The binder covers a mixed surface on its target, the putative regulatory protein GX164_00260 from Bacillota: an exposed strand edge, a patch of nonpolar side chains beside it, and an adjoining asparagine-rich loop.

Target sequence: MKFINIGYNNMVAAERIVAVVGYDSAPAKRLAQDAKDDGRAIDATCGRRTRSVIITDSDHVILSAVSPESISARATGVSPDTADGDESSSPSQEKRE

Starting design, an 87-residue minibinder: SFTKEIREGNKYLRIVMAVDKNNGLVFIGLNMIGLTEKEILETVSIVYEQLTLRVKVPVRVYADFRKREIIVEIDGARFIFLFKLPN

A model of the two together, with the target as the first chain:
Amino acid sequence: MKFINIGYNNMVAAERIVAVVGYDSAPAKRLAQDAKDDGRAIDATCGRRTRSVIITDSDHVILSAVSPESISARATGVSPDTADGDESSSPSQEKRE
Amino acid sequence: SFTKEIREGNKYLRIVMAVDKNNGLVFIGLNMIGLTEKEILETVSIVYEQLTLRVKVPVRVYADFRKREIIVEIDGARFIFLFKLPN
Repeated sequence: MKFINIGYNNMVAAERIVAVVGYDSAPAKRLAQDAKDDGRAIDATCGRRTRSVIITDSDHVILSAVSPESISARATGVSPDTADGDESSSPSQEKRE
Repeated sequence: SFTKEIREGNKYLRIVMAVDKNNGLVFIGLNMIGLTEKEILETVSIVYEQLTLRVKVPVRVYADFRKREIIVEIDGARFIFLFKLPN
């Protein structure tokens, strides 16, 4: 079973993901809030801005600071080799001067 | 499913595990900020205990203080969780 990194030491099984939606609409925010109210929410943002709501087949709803596009790409194997999430996202620091 | 969360000053510990009804692991998260080495080792013990109560496959959990990682191995799959010591 493949696990993907969804930010800050949080891993989700790719095969358990039912849907990934952006956290930029009122319906997505309501879905997340309902899950929090029901005790079904898992906050994987580490205090950073929520960008994705991940719905699993185990009735869990996961909040992530990783974009829905990146999560979908990792889950489908389009970007399988991202080593570590947040550290690898820094621009290359190669200054010749 | 298991959740443990502790916030004290500059320390933060959060352990989350979600399994389905067939003991399949769905989610694992491990956040460790400002923990001492003793607290990291206590975290290793908690993660091992809670995983073995829920999953029915071989589990290993250990810390590598040189790399500042907790490594969790579940049925041969390897998960690496970074931590930072306060000093």

The binder's third strand runs along that edge, with its Val26, Ile28 and Leu30 making backbone hydrogen bonds to target Ala13, Met11 and Asn9, respectively. All structures here are computer models, and the effects on binding are predicted from them rather than measured. Each round makes one swap in the best design so far and is judged against that design.

## Round 1: Phe27→Thr

Q: True or false: Phe27→Thr, in the binder's third strand, strengthens predicted binding to the target.

A: False; predicted binding gets far weaker. Phe27 rests against target Asn10, Met11, Val12, Ile42, Ala44 and Ile62. The threonine variant cannot be placed on the target with confidence, so its contacts are unknown. A small, partly polar side chain probably cannot cover this broad, mostly nonpolar patch. Phe27 stays.

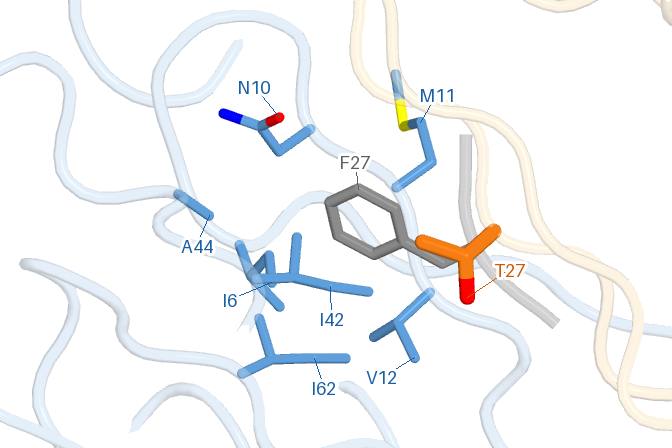
Phe27→Thr, laid onto the earlier design's pose, with the old side chain gray, the new one orange, and target residues including Val12, Ile42 and Ile62 blue. Here and below, any dashes link polar atoms that lie close in one sampled model; only those that persist from model to model count as bonds in the text.

## Round 2: Asn31→Gln

Q: Is the Asn31→Gln variant, altered farther along the same strand, expected to bind more tightly than the best design so far?

A: Yes, it is expected to bind far more tightly. Asn31 hydrogen-bonds to the backbone of target Tyr8. Glutamine keeps that bond, adds another to target Asn10 and leans against target Cys46. Its extra methylene group likely lets the same amide reach more partners. Gln31 is carried forward.

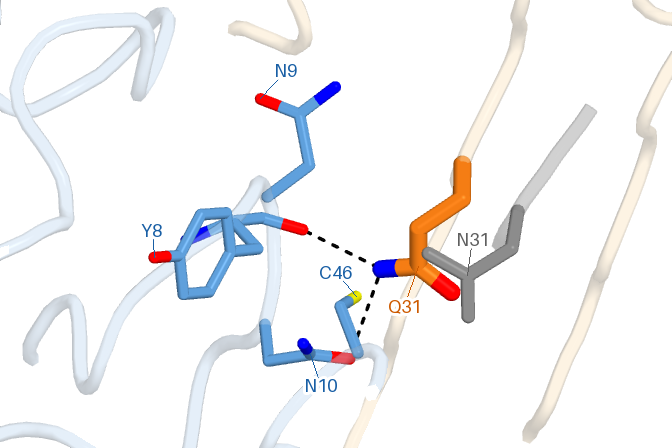
Binder Asn31→Gln beside target Tyr8, Asn9, Asn10 and Cys46.

## Round 3: Ala18→Gln

Q: Would you classify Ala18→Gln, in the binder's second strand, as affinity-enhancing, affinity-reducing or neutral in the model?

A: Affinity-reducing, by prediction. Ala18 sits against target His60. Glutamine keeps that contact, hydrogen-bonds to the histidine and also reaches target Ile42. These gains do not explain the decline, though fitting a larger, polar group here may cost more than it returns. Ala18 stays.

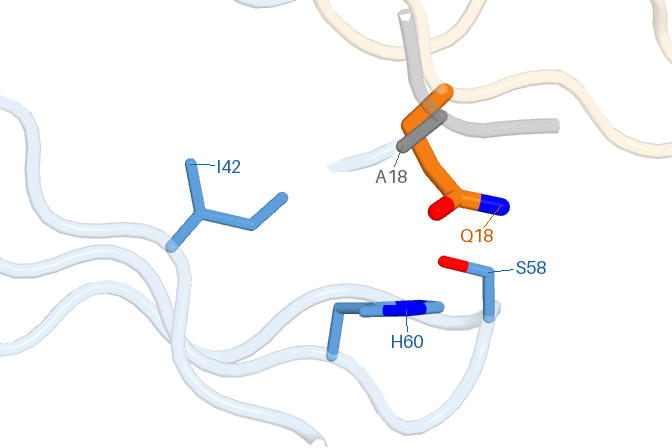
Binder Ala18→Gln with target Ile42, Ser58 and His60.

## Round 4: Val19→Phe

Q: Does the Val19→Phe variant, also changed in the second strand, gain or lose predicted affinity for the target?

A: It gains predicted affinity. Valine and phenylalanine both only graze target His60, and binder Ile28 loses its packing against target Met11, so the contacts offer no explanation. The larger ring might act indirectly, through the binder's own packing. Phe19 is carried forward alongside Gln31.

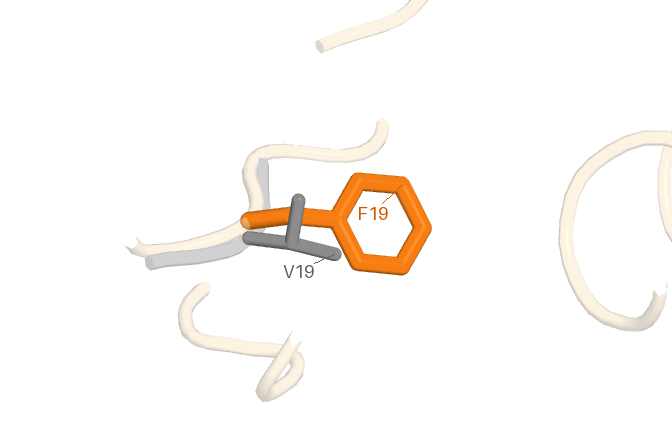
Binder Val19→Phe, with no target residue near enough to be drawn.

## Round 5: Arg14→Val

Q: Does Arg14→Val, in the binder's second strand, improve modelled binding?

A: No, it makes modelled binding worse. Arg14 donates a hydrogen bond to the backbone of target Asp43. Valine makes no lasting contact with the target, and binder Phe27 also loses touch with target Met11. Valine generally suits strands, but this position seems to need a long hydrogen-bond donor. Arg14 stays.

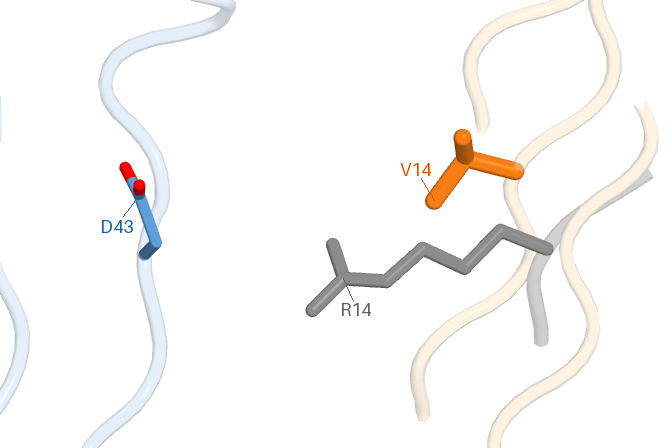
Binder Arg14→Val with target Asp43.

## Round 6: Ala18→Ser

Q: Claim: the Ala18→Ser variant is predicted to be a better binder than the best design so far. Agree or disagree?

A: Disagree; it is predicted to bind far worse. Serine lies against target His60 just as alanine does, leaving the large drop unexplained by contacts. One possibility is that its hydroxyl is partly shielded from water without adequate compensation, a cost that alanine's methyl group avoids. Ala18 stays.

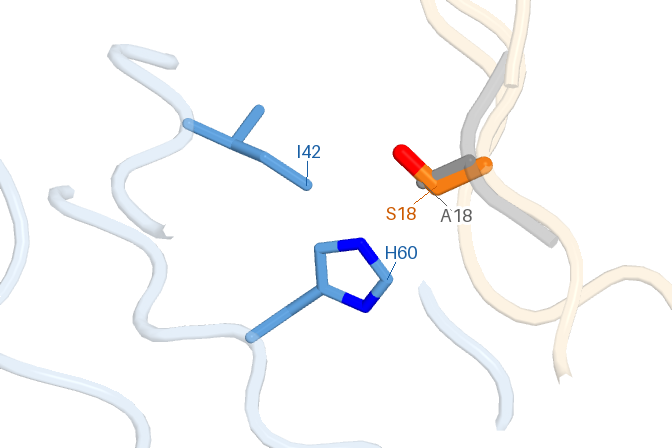
Binder Ala18→Ser next to target Ile42 and His60.

## Round 7: Gln31→Gly

Q: True or false: Gln31→Gly strengthens computed binding to the target.

A: False; computed binding gets much weaker. With no side chain, glycine gives up the hydrogen bonds to the target's Tyr8 backbone and Asn10, along with the contact to target Cys46. Nothing steady replaces them, which probably loosens this end of the binder's third strand from the target. Gln31 stays.

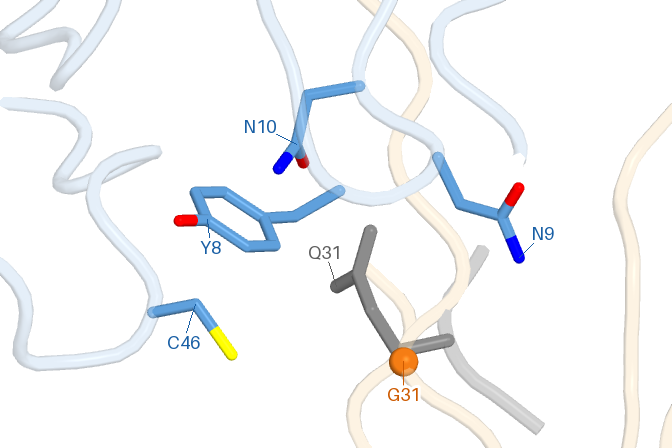
Binder Gln31→Gly with target Tyr8, Asn9, Asn10 and Cys46.

## Round 8: Gln31→Asn

Q: With Phe19 now in place, is the Gln31→Asn variant predicted to bind more tightly than the best design so far?

A: No; predicted binding is far weaker. Asparagine still bonds to the backbone of target Tyr8 but no longer engages target Asn10 or Cys46. This mirrors round 2 and suggests that the amide needs glutamine's reach, whichever of the two side chains occupies binder position 19. Gln31 stays.

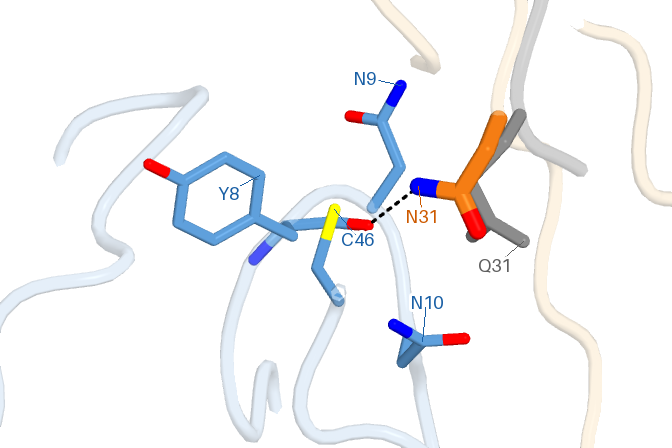
Binder Gln31→Asn near target Tyr8, Asn9, Asn10 and Cys46.

## Round 9: Phe27→Gly

Q: In the model, is Phe27→Gly affinity-enhancing, affinity-reducing or neutral?

A: Strongly affinity-reducing, as modelled. The ring's broad packing disappears, and glycine merely brushes target Phe3, Met11 and Val12. Elsewhere, binder Ser1 gains a hydrogen bond to target His60, and binder Arg78 meets target Glu94. These apparently cannot make up for leaving the nonpolar patch unfilled. Phe27 stays.

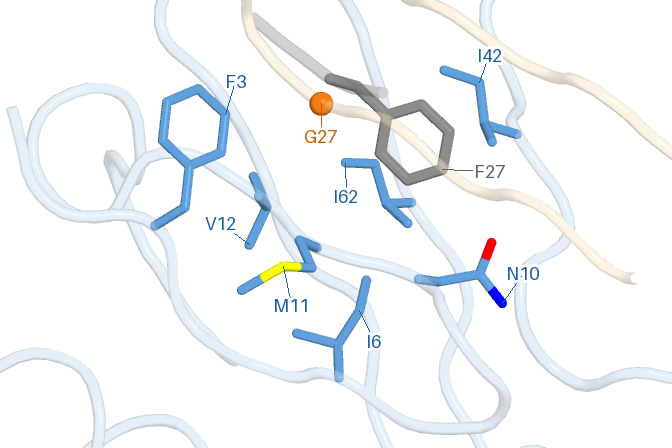
Binder Phe27→Gly among target residues including Phe3, Met11, Val12, Ile42 and Ile62.

## Round 10: Leu25→Tyr

Q: Does Leu25→Tyr, in the loop leading into the binder's third strand, bring a gain or a loss of predicted affinity?

A: A large loss of predicted affinity. Leu25 nestles against target Phe3. Tyrosine keeps that contact, reaches target Met1 and makes a hydrogen bond through its backbone to target Arg16. The added contacts do not account for the result; perhaps a rigid ring with a polar tip fits less comfortably than leucine. Leu25 stays.

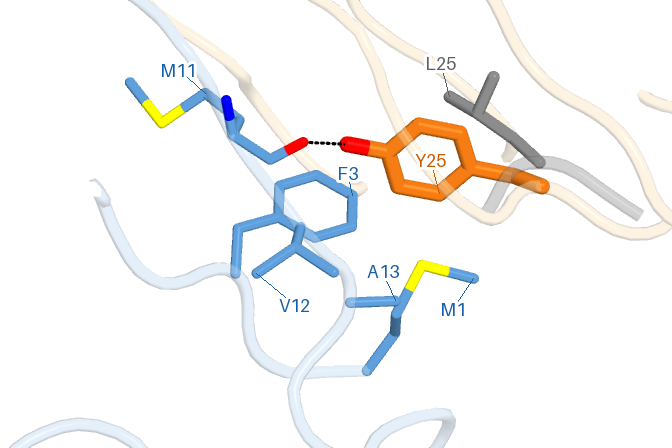
Binder Leu25→Tyr with target Met1, Phe3, Met11, Val12 and Ala13.

## Round 11: Gly29→Tyr

Q: Does Gly29→Tyr, in the binder's third strand, improve computed binding?

A: No, it makes computed binding far worse. Gly29 only skims target Asn9 and Asn10, whereas tyrosine presses against both and against target Cys46. Binder Ser1 gains a hydrogen bond to target His60, as does the binder's Ile80 backbone to target Asn9. However, binder Leu30 loses its backbone hydrogen bonds to that same asparagine, suggesting that the bulky ring disrupts the strand pairing. Gly29 stays.

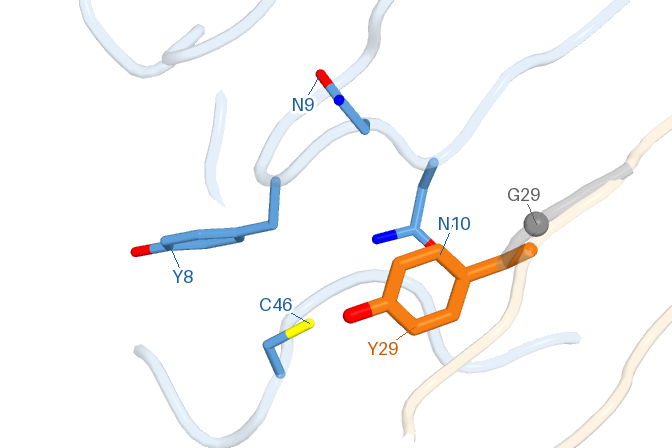
Binder Gly29→Tyr beside target Tyr8, Asn9, Asn10 and Cys46.

## Round 12: Phe27→Ile

Q: Claim: the Phe27→Ile variant is expected to bind better than the best design so far. Agree or disagree?

A: Disagree; it is expected to bind much worse. Isoleucine retains contact with target Val12, Ile42 and Ile62 but misses Asn10, Met11 and Ala44. Packing also lapses between binder Asp20 and target Arg16, and between binder Ile28 and target Phe3. Being nonpolar seems insufficient here without the ring's size and flat shape. Phe27 stays.

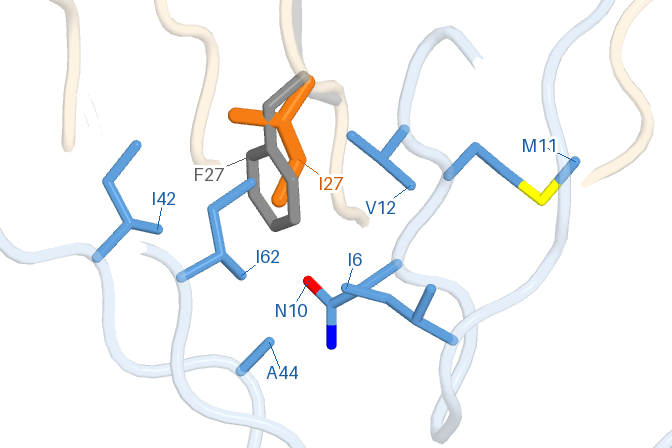
Binder Phe27→Ile among target residues including Asn10, Met11, Val12, Ile42, Ala44 and Ile62.

## Round 13: Arg14→Asp

Q: True or false: Arg14→Asp strengthens predicted binding.

A: False; predicted binding gets weaker. Aspartate loses the hydrogen bond to the backbone of target Asp43 and finds no stable partner on the target, while binder Ile28 parts from target Phe3. Charge repulsion may contribute, but uncharged valine also falls short, so the missing long donor is the simpler reading. Arg14 stays.

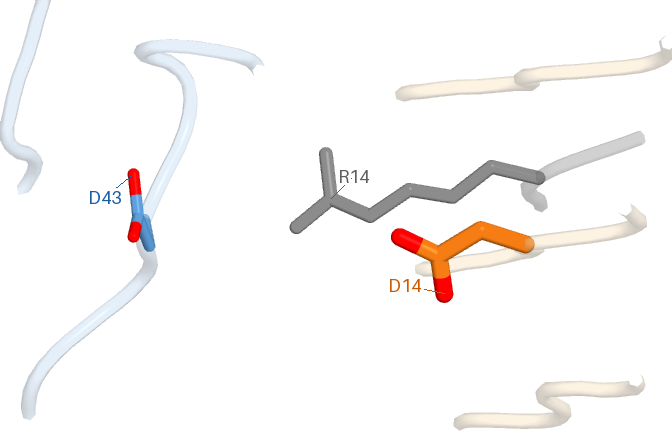
Binder Arg14→Asp with target Asp43.

## Round 14: Phe79→Ile

Q: Is the Phe79→Ile variant, changed in the binder's sixth strand, predicted to bind more tightly than the best design so far?

A: Yes, it is predicted to bind far more tightly. Both side chains lie against target Phe3 and Met11, but with isoleucine, nearby binder Ala77 also meets target Phe3. The smaller, branched side chain may let this strand settle more snugly while keeping the contact nonpolar. Ile79 is carried forward with Phe19 and Gln31.

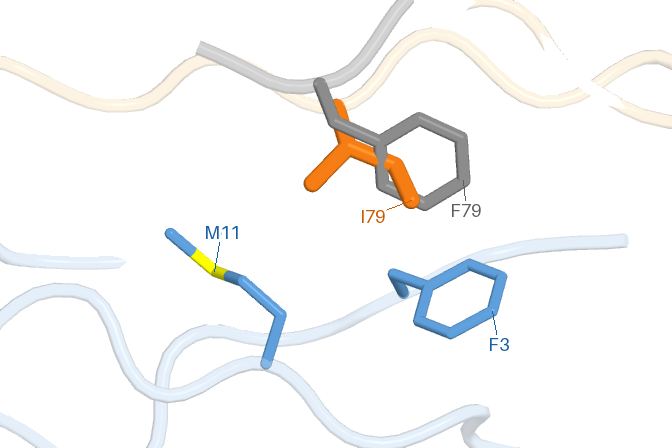
Binder Phe79→Ile next to target Phe3 and Met11.

## Round 15: Ala18→Met

Q: Would you classify the computed effect of Ala18→Met as affinity-enhancing, affinity-reducing or neutral?

A: Affinity-reducing, as computed. Methionine keeps alanine's contact with target His60 and extends to target Ile42, so no lost contact explains the result. Taken with glutamine and serine, it suggests that this position prefers a side chain that is both small and nonpolar. Ala18 stays.

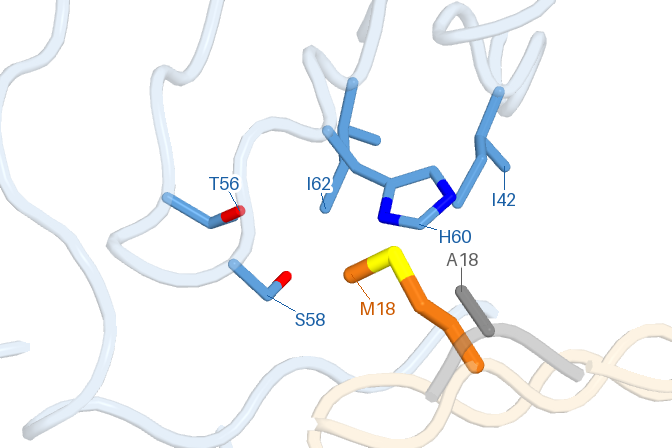
Binder Ala18→Met with target Ile42, Thr56, Ser58, His60 and Ile62.

## Round 16: Phe81→Asn

Q: Does the Phe81→Asn variant, altered in the sixth strand, gain or lose modelled affinity?

A: It loses modelled affinity. Phe81 covers target Asn9 and Met11. Asparagine still touches Asn9 and hydrogen-bonds to its backbone, but gives up Met11, while binder Leu30 loses a backbone hydrogen bond to target Asn9. The new polar bond seems a poor trade for those losses. Phe81 stays.

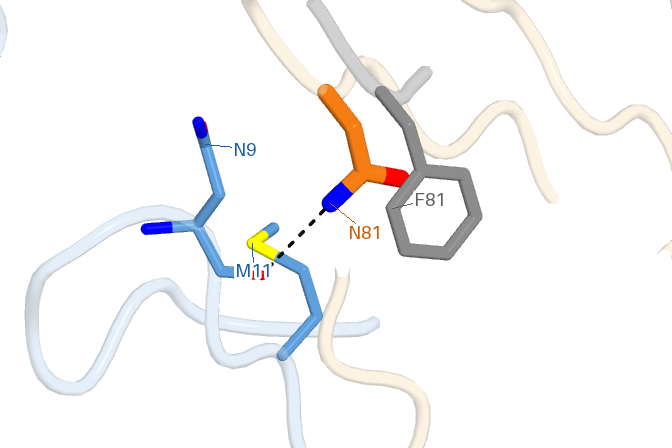
Binder Phe81→Asn beside target Asn9 and Met11.

## What the predictions favor

The best design overall combines Val19→Phe, Asn31→Gln and Phe79→Ile. It is predicted to bind far better than the start, and its interface is modelled with confidence.

Final sequence: SFTKEIREGNKYLRIVMAFDKNNGLVFIGLQMIGLTEKEILETVSIVYEQLTLRVKVPVRVYADFRKREIIVEIDGARIIFLFKLPN

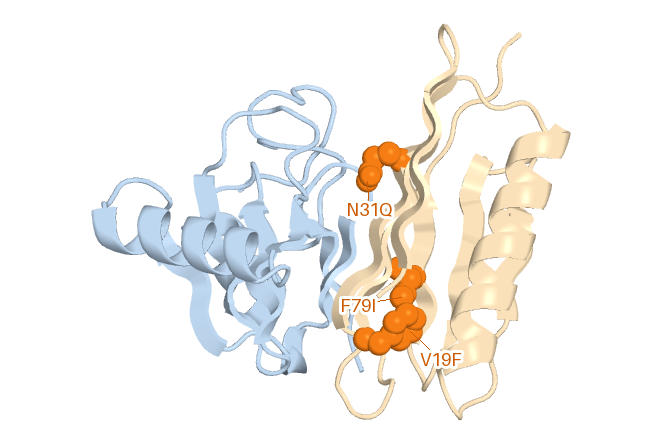
The whole final complex, with the target pale blue, the binder pale orange and the side chains that differ from the start shown as orange spheres.

The predictions favor a binder that pairs its strand backbone with target Asn9, Met11 and Ala13. Along that strand, they favor a broad aromatic ring at position 27 for the patch around target Val12, Ile42 and Ile62, glycine over a bulky ring at 29, and glutamine's long amide at 31 to reach target Tyr8, Asn10 and Cys46.

Around target Phe3 and Met11, they favor well-fitted nonpolar binder residues: leucine at 25, isoleucine at 79 and phenylalanine at 81. In the binder's second strand, the preferences are a long donor such as arginine at 14 for the backbone of target Asp43, alanine at 18 against target His60, and, for unclear reasons, phenylalanine at 19. Binder Asp20 forms a salt bridge with target Arg16, though no swap tests its worth.

The predictions argue against shortening binder side chains 14, 27 or 31, adding bulk or polarity at 18, placing tyrosine at 25 or 29, and trading the ring at 81 for a small amide. Several of those swaps add contacts and still fare worse, so fit and intact backbone pairing appear to be better guides than extra contact alone.